User: A phenylalanine sits on a helix of my target, a bacterial NADPH-dependent FMN reductase-like domain-containing protein. How does this 75-residue minibinder meet it?

Target: MIAGDDFTAIFAAICHADGLLLGSPVYSADVSAKMKAFLERAAVIVASSPGLLRYKVAAGVTAVRRGGGLSAVDTLNHFFLNKEMIVAGSTYWNMVYGRNIGEVNDDTEGVNNMRNLGRNMAWLLRKLG

Starting binder: MRRRKVVVIVKFSEDGFVGAALFLGDDDFEITIEADDDDTGDARIRVRNDDFVVDIFFRNGQYVVVIRPVDDDDD

Modelled complex:
Amino acid sequence: MIAGDDFTAIFAAICHADGLLLGSPVYSADVSAKMKAFLERAAVIVASSPGLLRYKVAAGVTAVRRGGGLSAVDTLNHFFLNKEMIVAGSTYWNMVYGRNIGEVNDDTEGVNNMRNLGRNMAWLLRKLG
Amino acid sequence: MRRRKVVVIVKFSEDGFVGAALFLGDDDFEITIEADDDDTGDARIRVRNDDFVVDIFFRNGQYVVVIRPVDDDDD
Repeated sequence: MIAGDDFTAIFAAICHADGLLLGSPVYSADVSAKMKAFLERAAVIVASSPGLLRYKVAAGVTAVRRGGGLSAVDTLNHFFLNKEMIVAGSTYWNMVYGRNIGEVNDDTEGVNNMRNLGRNMAWLLRKLG
Repeated sequence: MRRRKVVVIVKFSEDGFVGAALFLGDDDFEITIEADDDDTGDARIRVRNDDFVVDIFFRNGQYVVVIRPVDDDDD
């Protein structure tokens, strides 16, 4: 288990992993600033070691208050695809919509979509080996 | 013999990020996202398989990661 704000430990774990799930809120029509900085730092490392993330199963998920959920998912997918990762899909966009406290839980379609995403990731992980 | 798979989950906020690793067996891997009860607007990410549940959420100004075995009452 890895916890905290340690990029080095988390990225090392990612390199040893078979799958990656990135979750971000959407506040300014895109992923959080911390997510973007993480992706840029990771990209520098992968540029020095081509194929470092190749073949890993990846998905991004977002919690959306207003708009920008699709743009945020696109940002995540651009990183995954550019690093030769295998992006898992689901039944809709990888986002859950909520504007106020409790509204994310009220987004039944978004919640079911996320459950299906996890099953698709697991299916891919079992097939790739 | 099938190798056990590992998935890393990284959850971000405006204040930082936290990661957890989940070891997969032969079973399904499910993701749920639920809003926290407080006013942050951040959502809980739950990832589970037949053996373990990982909950990542924000409470009282801190990210909390709970990893626990699945019991008979967890559906």

Reply: That is target F38, and binder F12 and F17 both rest against it. The binder's first strand pairs with target G19 to G23, while its third lies along the helix carrying target M114. All structures and binding changes here are predictions, not measurements.

User: Taking the best design so far as the reference, what do the binder swaps F17->L and A35->V do?

Reply: Predicted affinity decreases sharply. F17, on the second strand, covers target D5, F7, I10 and F38, while A35, on the third, touches target G102. The variant has no reliable pose, and either swap could be responsible.

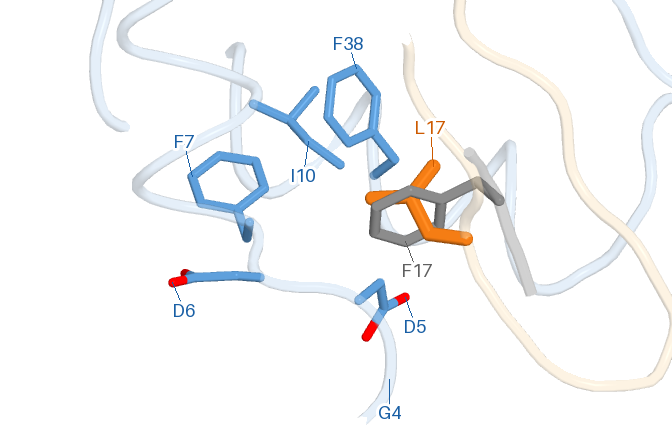
F17->L near target F7, I10 and F38, with the old side chain gray, the new one orange and target residues blue. Here and below, any dashes link polar atoms that lie close in one sampled model; the text follows the consensus of the predictions, so the two can differ.

User: What about V6->I, on the first strand?

Reply: It is predicted to bind much worse. V6 touches target A17 and makes backbone hydrogen bonds with target D18 and G19. No dependable pose emerges; perhaps the extra carbon crowds this strand pairing.

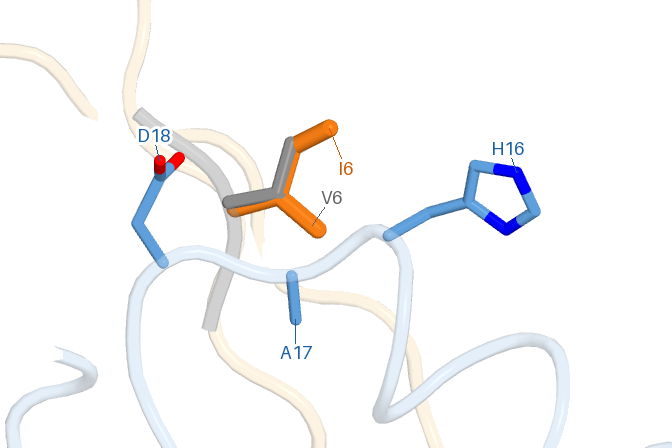
V6->I beside target H16, A17 and D18.

User: And A35->V alone?

Reply: It is computed to be strongly unfavorable, so it could explain the first variant's result by itself. Alanine sits against target G102, its backbone bonded to target N105. The placement becomes uncertain with valine, whose branch may not fit.

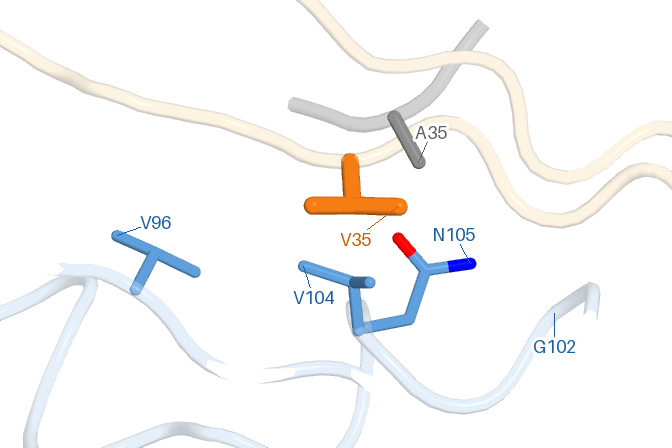
A35->V near target G102, V104 and N105.

User: What does E30->R do on the third strand?

Reply: Predicted affinity is far lower. E30 forms a salt bridge with target R119. Arginine would replace that attraction with repulsion, a plausible reason why no clear pose remains.

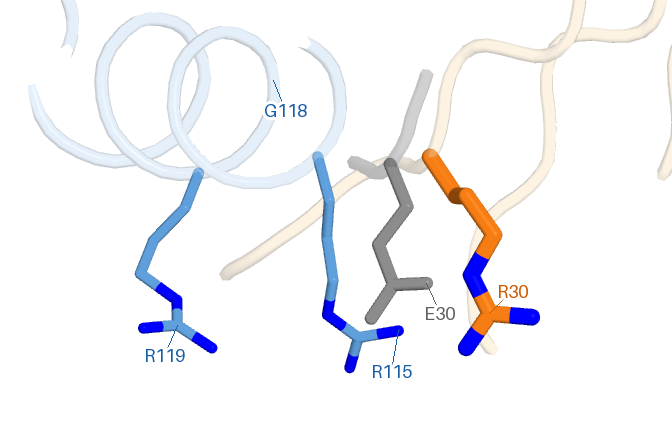
E30->R with target R115 and R119.

User: How about D26->E with I31->M?

Reply: The pair is predicted to be deleterious. Loop residue D26 only grazes target R126, whereas I31, on the third strand, nestles among target L21, M114, L117 and G118. Flexible methionine may fill that hollow less well, but the pose is uncertain and the swaps are not separated.

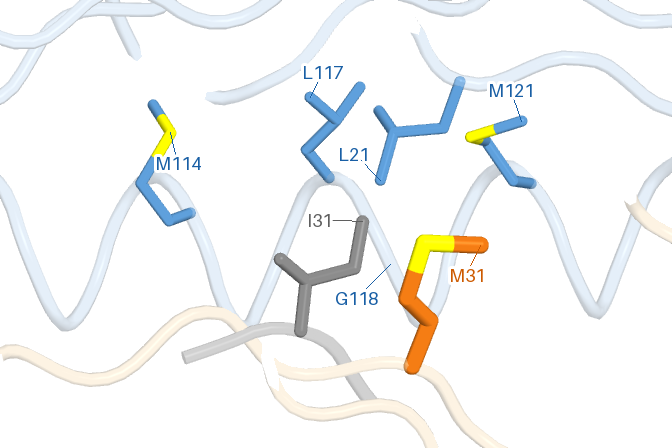
I31->M among target L21, M114 and L117.

User: And F23->D with Y63->P?

Reply: Predicted affinity increases greatly, making this the reference. Position 23, on the second strand, has no lasting target contact before or after. On the sixth strand, P63 touches target D5, which tyrosine does not. That hardly explains so large a gain, and neither swap can be credited alone.

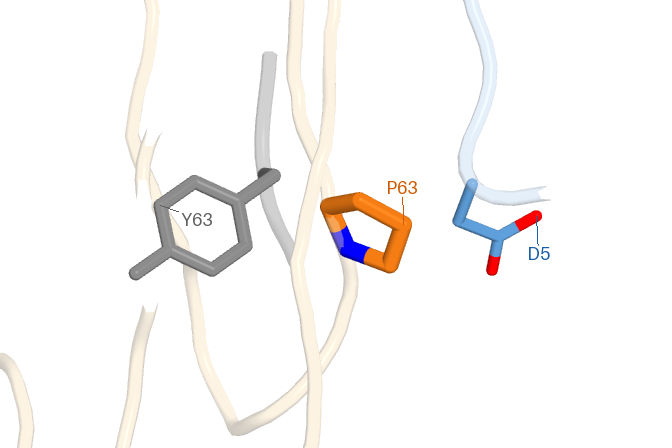
Y63->P beside target D5.

User: What happens with F12->I and F29->E?

Reply: This variant is predicted to bind far worse. F12 lies against target K34, M35 and F38, and loop residue F29 covers target G118, M121 and A122. There is no trustworthy pose, but shrinking one side chain and charging the other probably weakens hydrophobic packing.

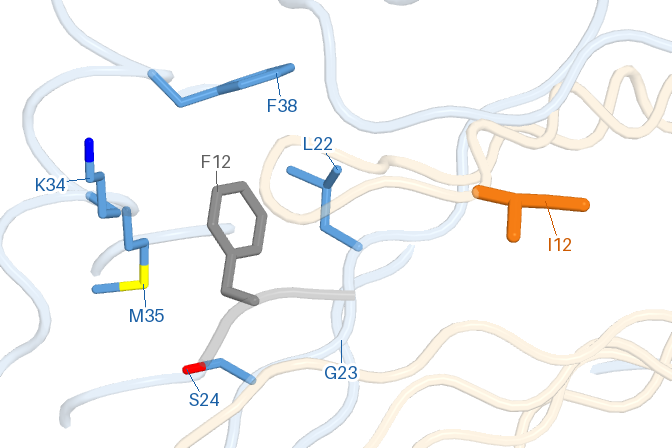
F12->I overlaid on the reference pose, near target K34, M35 and F38.

User: And V18->K with L22->F, both on the second strand?

Reply: Predicted affinity is lower. Like valine, K18 merely brushes the target, while F22 loses leucine's contact with target M1. Binder D26 also loses its hydrogen bond to target R126, and binder P63 leaves target D5, suggesting a subtly shifted fit.

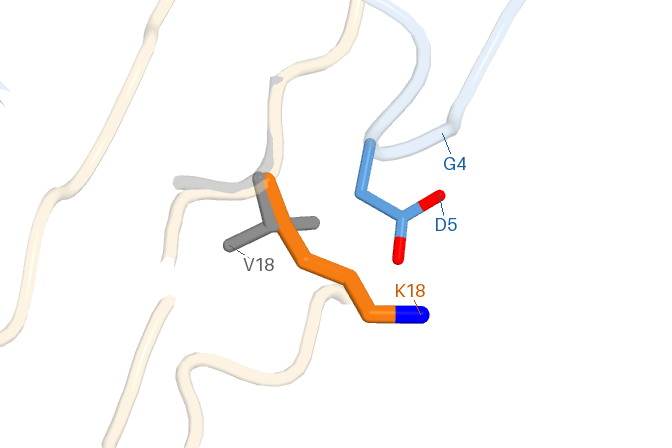
V18->K near target G4 and D5.

User: What about F17->I with I31->S?

Reply: Together they are computed to be highly unfavorable. I17 keeps target I10 but gives up target F7 and F38. Small, polar S31 no longer reaches target L21, M114 or L117, probably leaving that hydrophobic hollow unfilled.

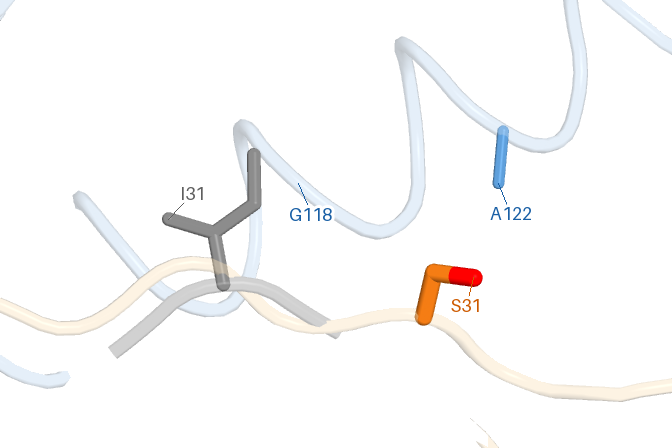
I31->S near target G118 and A122, with the old binder overlaid on the new pose.

User: And V7->E with F17->L?

Reply: Predicted affinity decreases steeply, and no convincing pose appears. V7 rests on target G19 within the paired strands, where a charge could be costly to bury. The effect of L17 cannot be separated here.

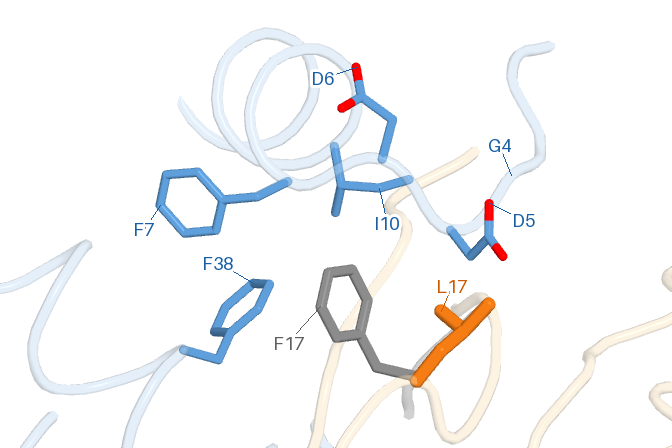
F17->L overlaid on the reference pose, near target F7, I10 and F38.

User: What does E14->M do, in the loop after the first strand?

Reply: It is predicted to be neutral, so the reference stands. Both side chains lean on target Y27, suggesting that this contact does not need the charge.

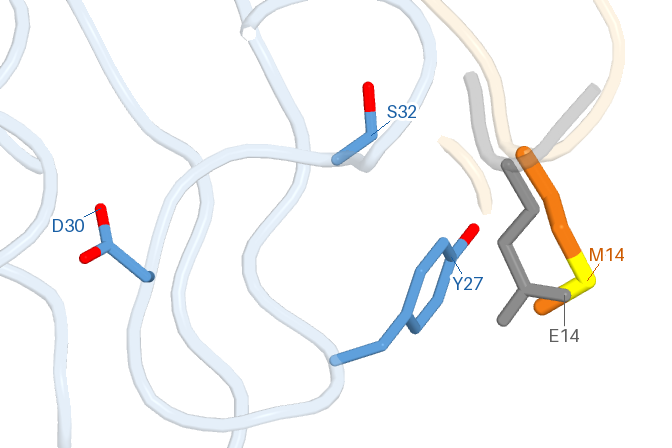
E14->M beside target Y27, D30 and S32.

User: How about F12->V with F17->R?

Reply: Predicted affinity is much lower. Both rings that meet target F38 disappear, replaced by a short side chain and a charged one. Lost hydrophobic packing is a likely cause, though the pose is unresolved.

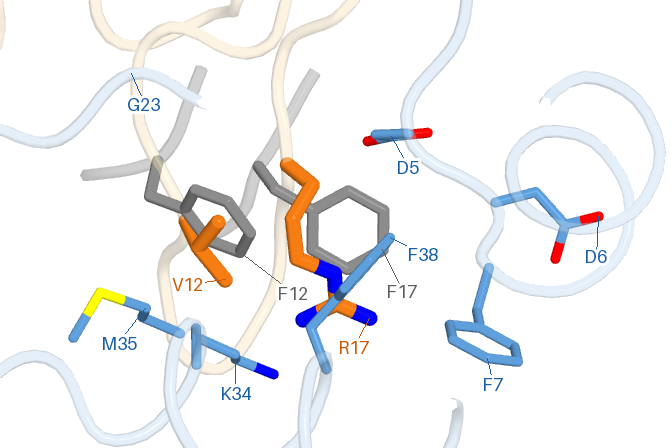
F12->V and F17->R overlaid on the reference pose, near target F7, M35 and F38.

User: And L22->E with D37->N?

Reply: The variant is predicted to bind worse. In the loop after the third strand, N37 gains hydrogen bonds to the backbone of target G102 and V104, where aspartate has no stable contact. However, E22 lets go of target M1, and binder E30 loses a salt bridge to target R115. The losses apparently outweigh the gains.

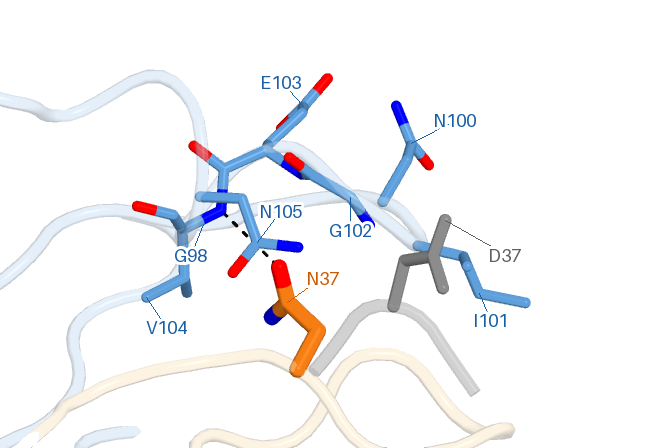
D37->N near target G102 and V104, with the old binder overlaid on the new pose.

User: What about F17->L with D37->L?

Reply: This pair is predicted to be beneficial and becomes the reference. L17 keeps target D5 and I10, though not F7 or F38. L37 settles against target Y27 and R99, making backbone hydrogen bonds with target R99 and N100. Anchoring this loop may drive the gain, but neither swap is isolated.

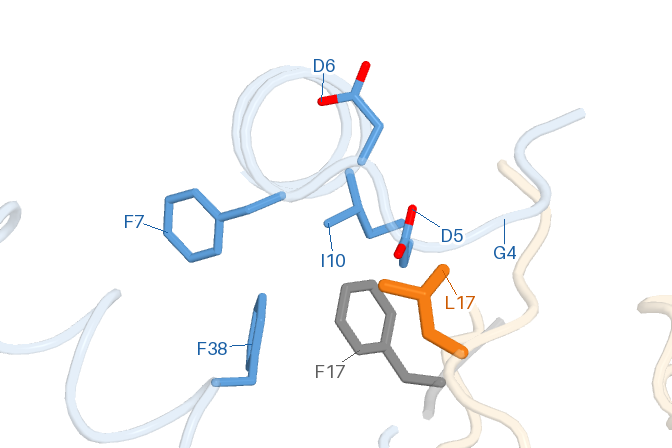
F17->L near target D5, I10 and F38.

User: And A35->E with D38->T?

Reply: Predicted affinity decreases greatly. A35 now touches target R99 and pairs with the backbone of target I101, while glutamate only skims target V104. Loop residue T38 touches target I101 but lacks aspartate's salt bridge to target R99 and hydrogen bonds to target N100. Both swaps plausibly loosen the grip on this loop.

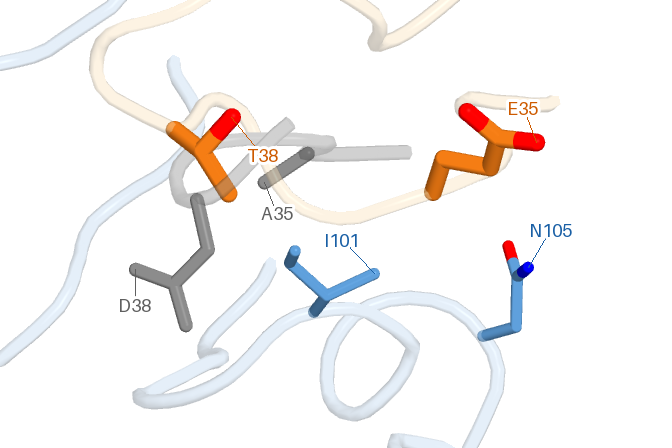
A35->E and D38->T near target I101 and N105, with the old binder overlaid on the new pose.

User: What do L17->R and A43->Q do?

Reply: They are predicted to be strongly deleterious. L17 touches target I10, and A43, on the fourth strand, touches target P25. Longer polar side chains may suit these nonpolar contacts poorly, but there is no firm pose to confirm it.

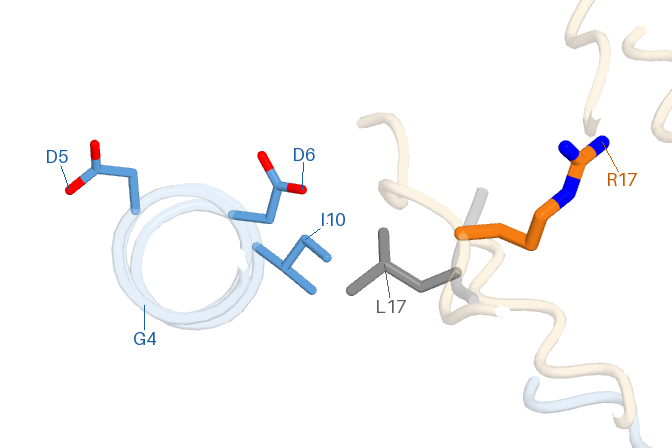
L17->R near target D5, D6 and I10.

User: And F12->Y with L37->A?

Reply: The variant is predicted to bind much worse. Y12 keeps phenylalanine's contacts and adds a hydrogen bond to target D5. A37 touches target A63 but loses target Y27, R99 and N100. That lost anchor may be the cause, although the tyrosine hydroxyl could also carry a cost.

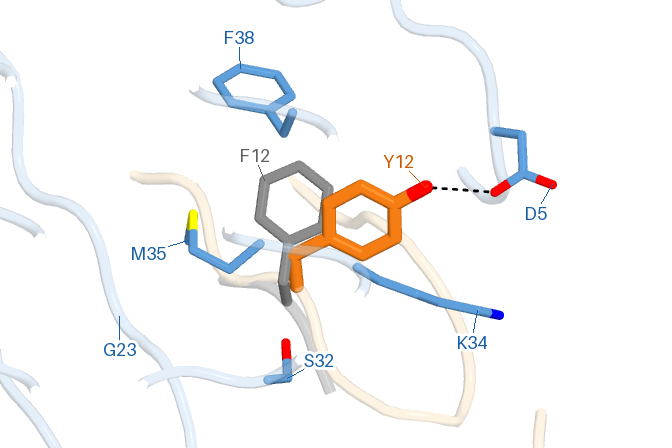
F12->Y among target D5, M35 and F38.

User: What about F29->L?

Reply: It is computed to be favorable and becomes the reference. Leucine keeps target G118 and M121 but releases target A122 and L125, while binder L24 picks up target A122. The smaller side chain may fit the helix more comfortably, though the contacts leave the gain largely unexplained.

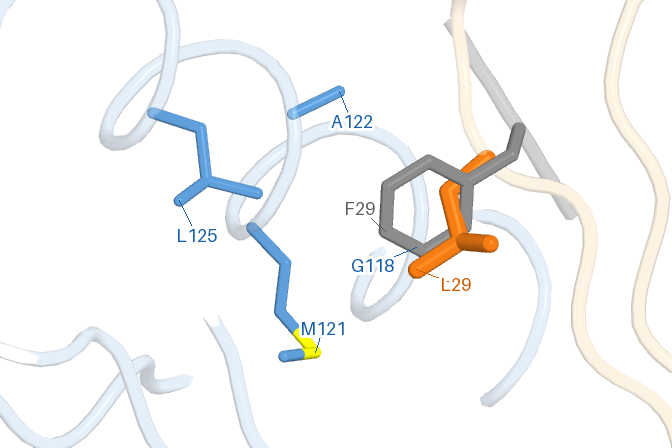
F29->L against target G118, M121, A122 and L125.

User: Which design is best overall?

Reply: The one carrying F17->L, F23->D, F29->L, D37->L and Y63->P. Its predicted affinity is far higher than the starting binder's, and its modelled interface is confident.

Final binder: MRRRKVVVIVKFSEDGLVGAALDLGDDDLEITIEADLDDTGDARIRVRNDDFVVDIFFRNGQPVVVIRPVDDDDD

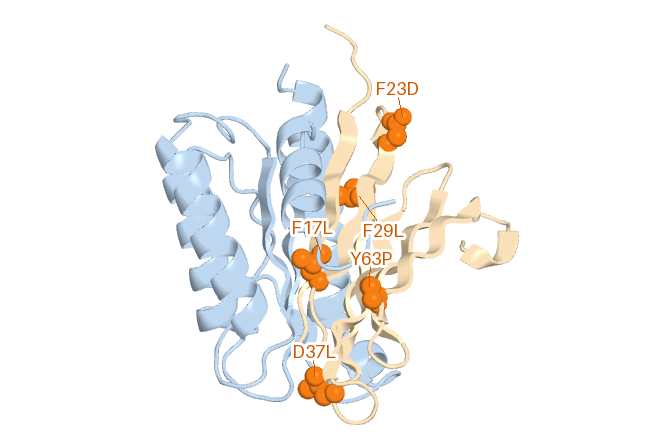
The final complex, with the target pale blue, the binder pale orange and the changed side chains as orange spheres.

User: What does this target want from a binder?

Reply: The predictions favor a strand paired with target D18 to G23, using valines at binder positions 6, 7, 8 and 10, with F12 against target M35 and F38. They favor hydrophobic side chains at binder 17, near target I10, and at 29, 31 and 33, around target M114 to M121. Leucine serves at 17 and 29.

For the target loop from R99 to I101, they favor a small residue at binder 35, leucine at 37 and aspartate at 38. Acidic binder residues at 28 and 30 suit the nearby target arginines, while position 14 tolerates methionine. D23 and P63 are worth keeping together, though their role is unclear.

The clearest things to avoid are extra bulk at binder 6 or 35 and a positive charge at 30. Shrinking F12 or putting polar side chains on the hydrophobic patches also looks unfavorable, but that evidence comes only from paired swaps.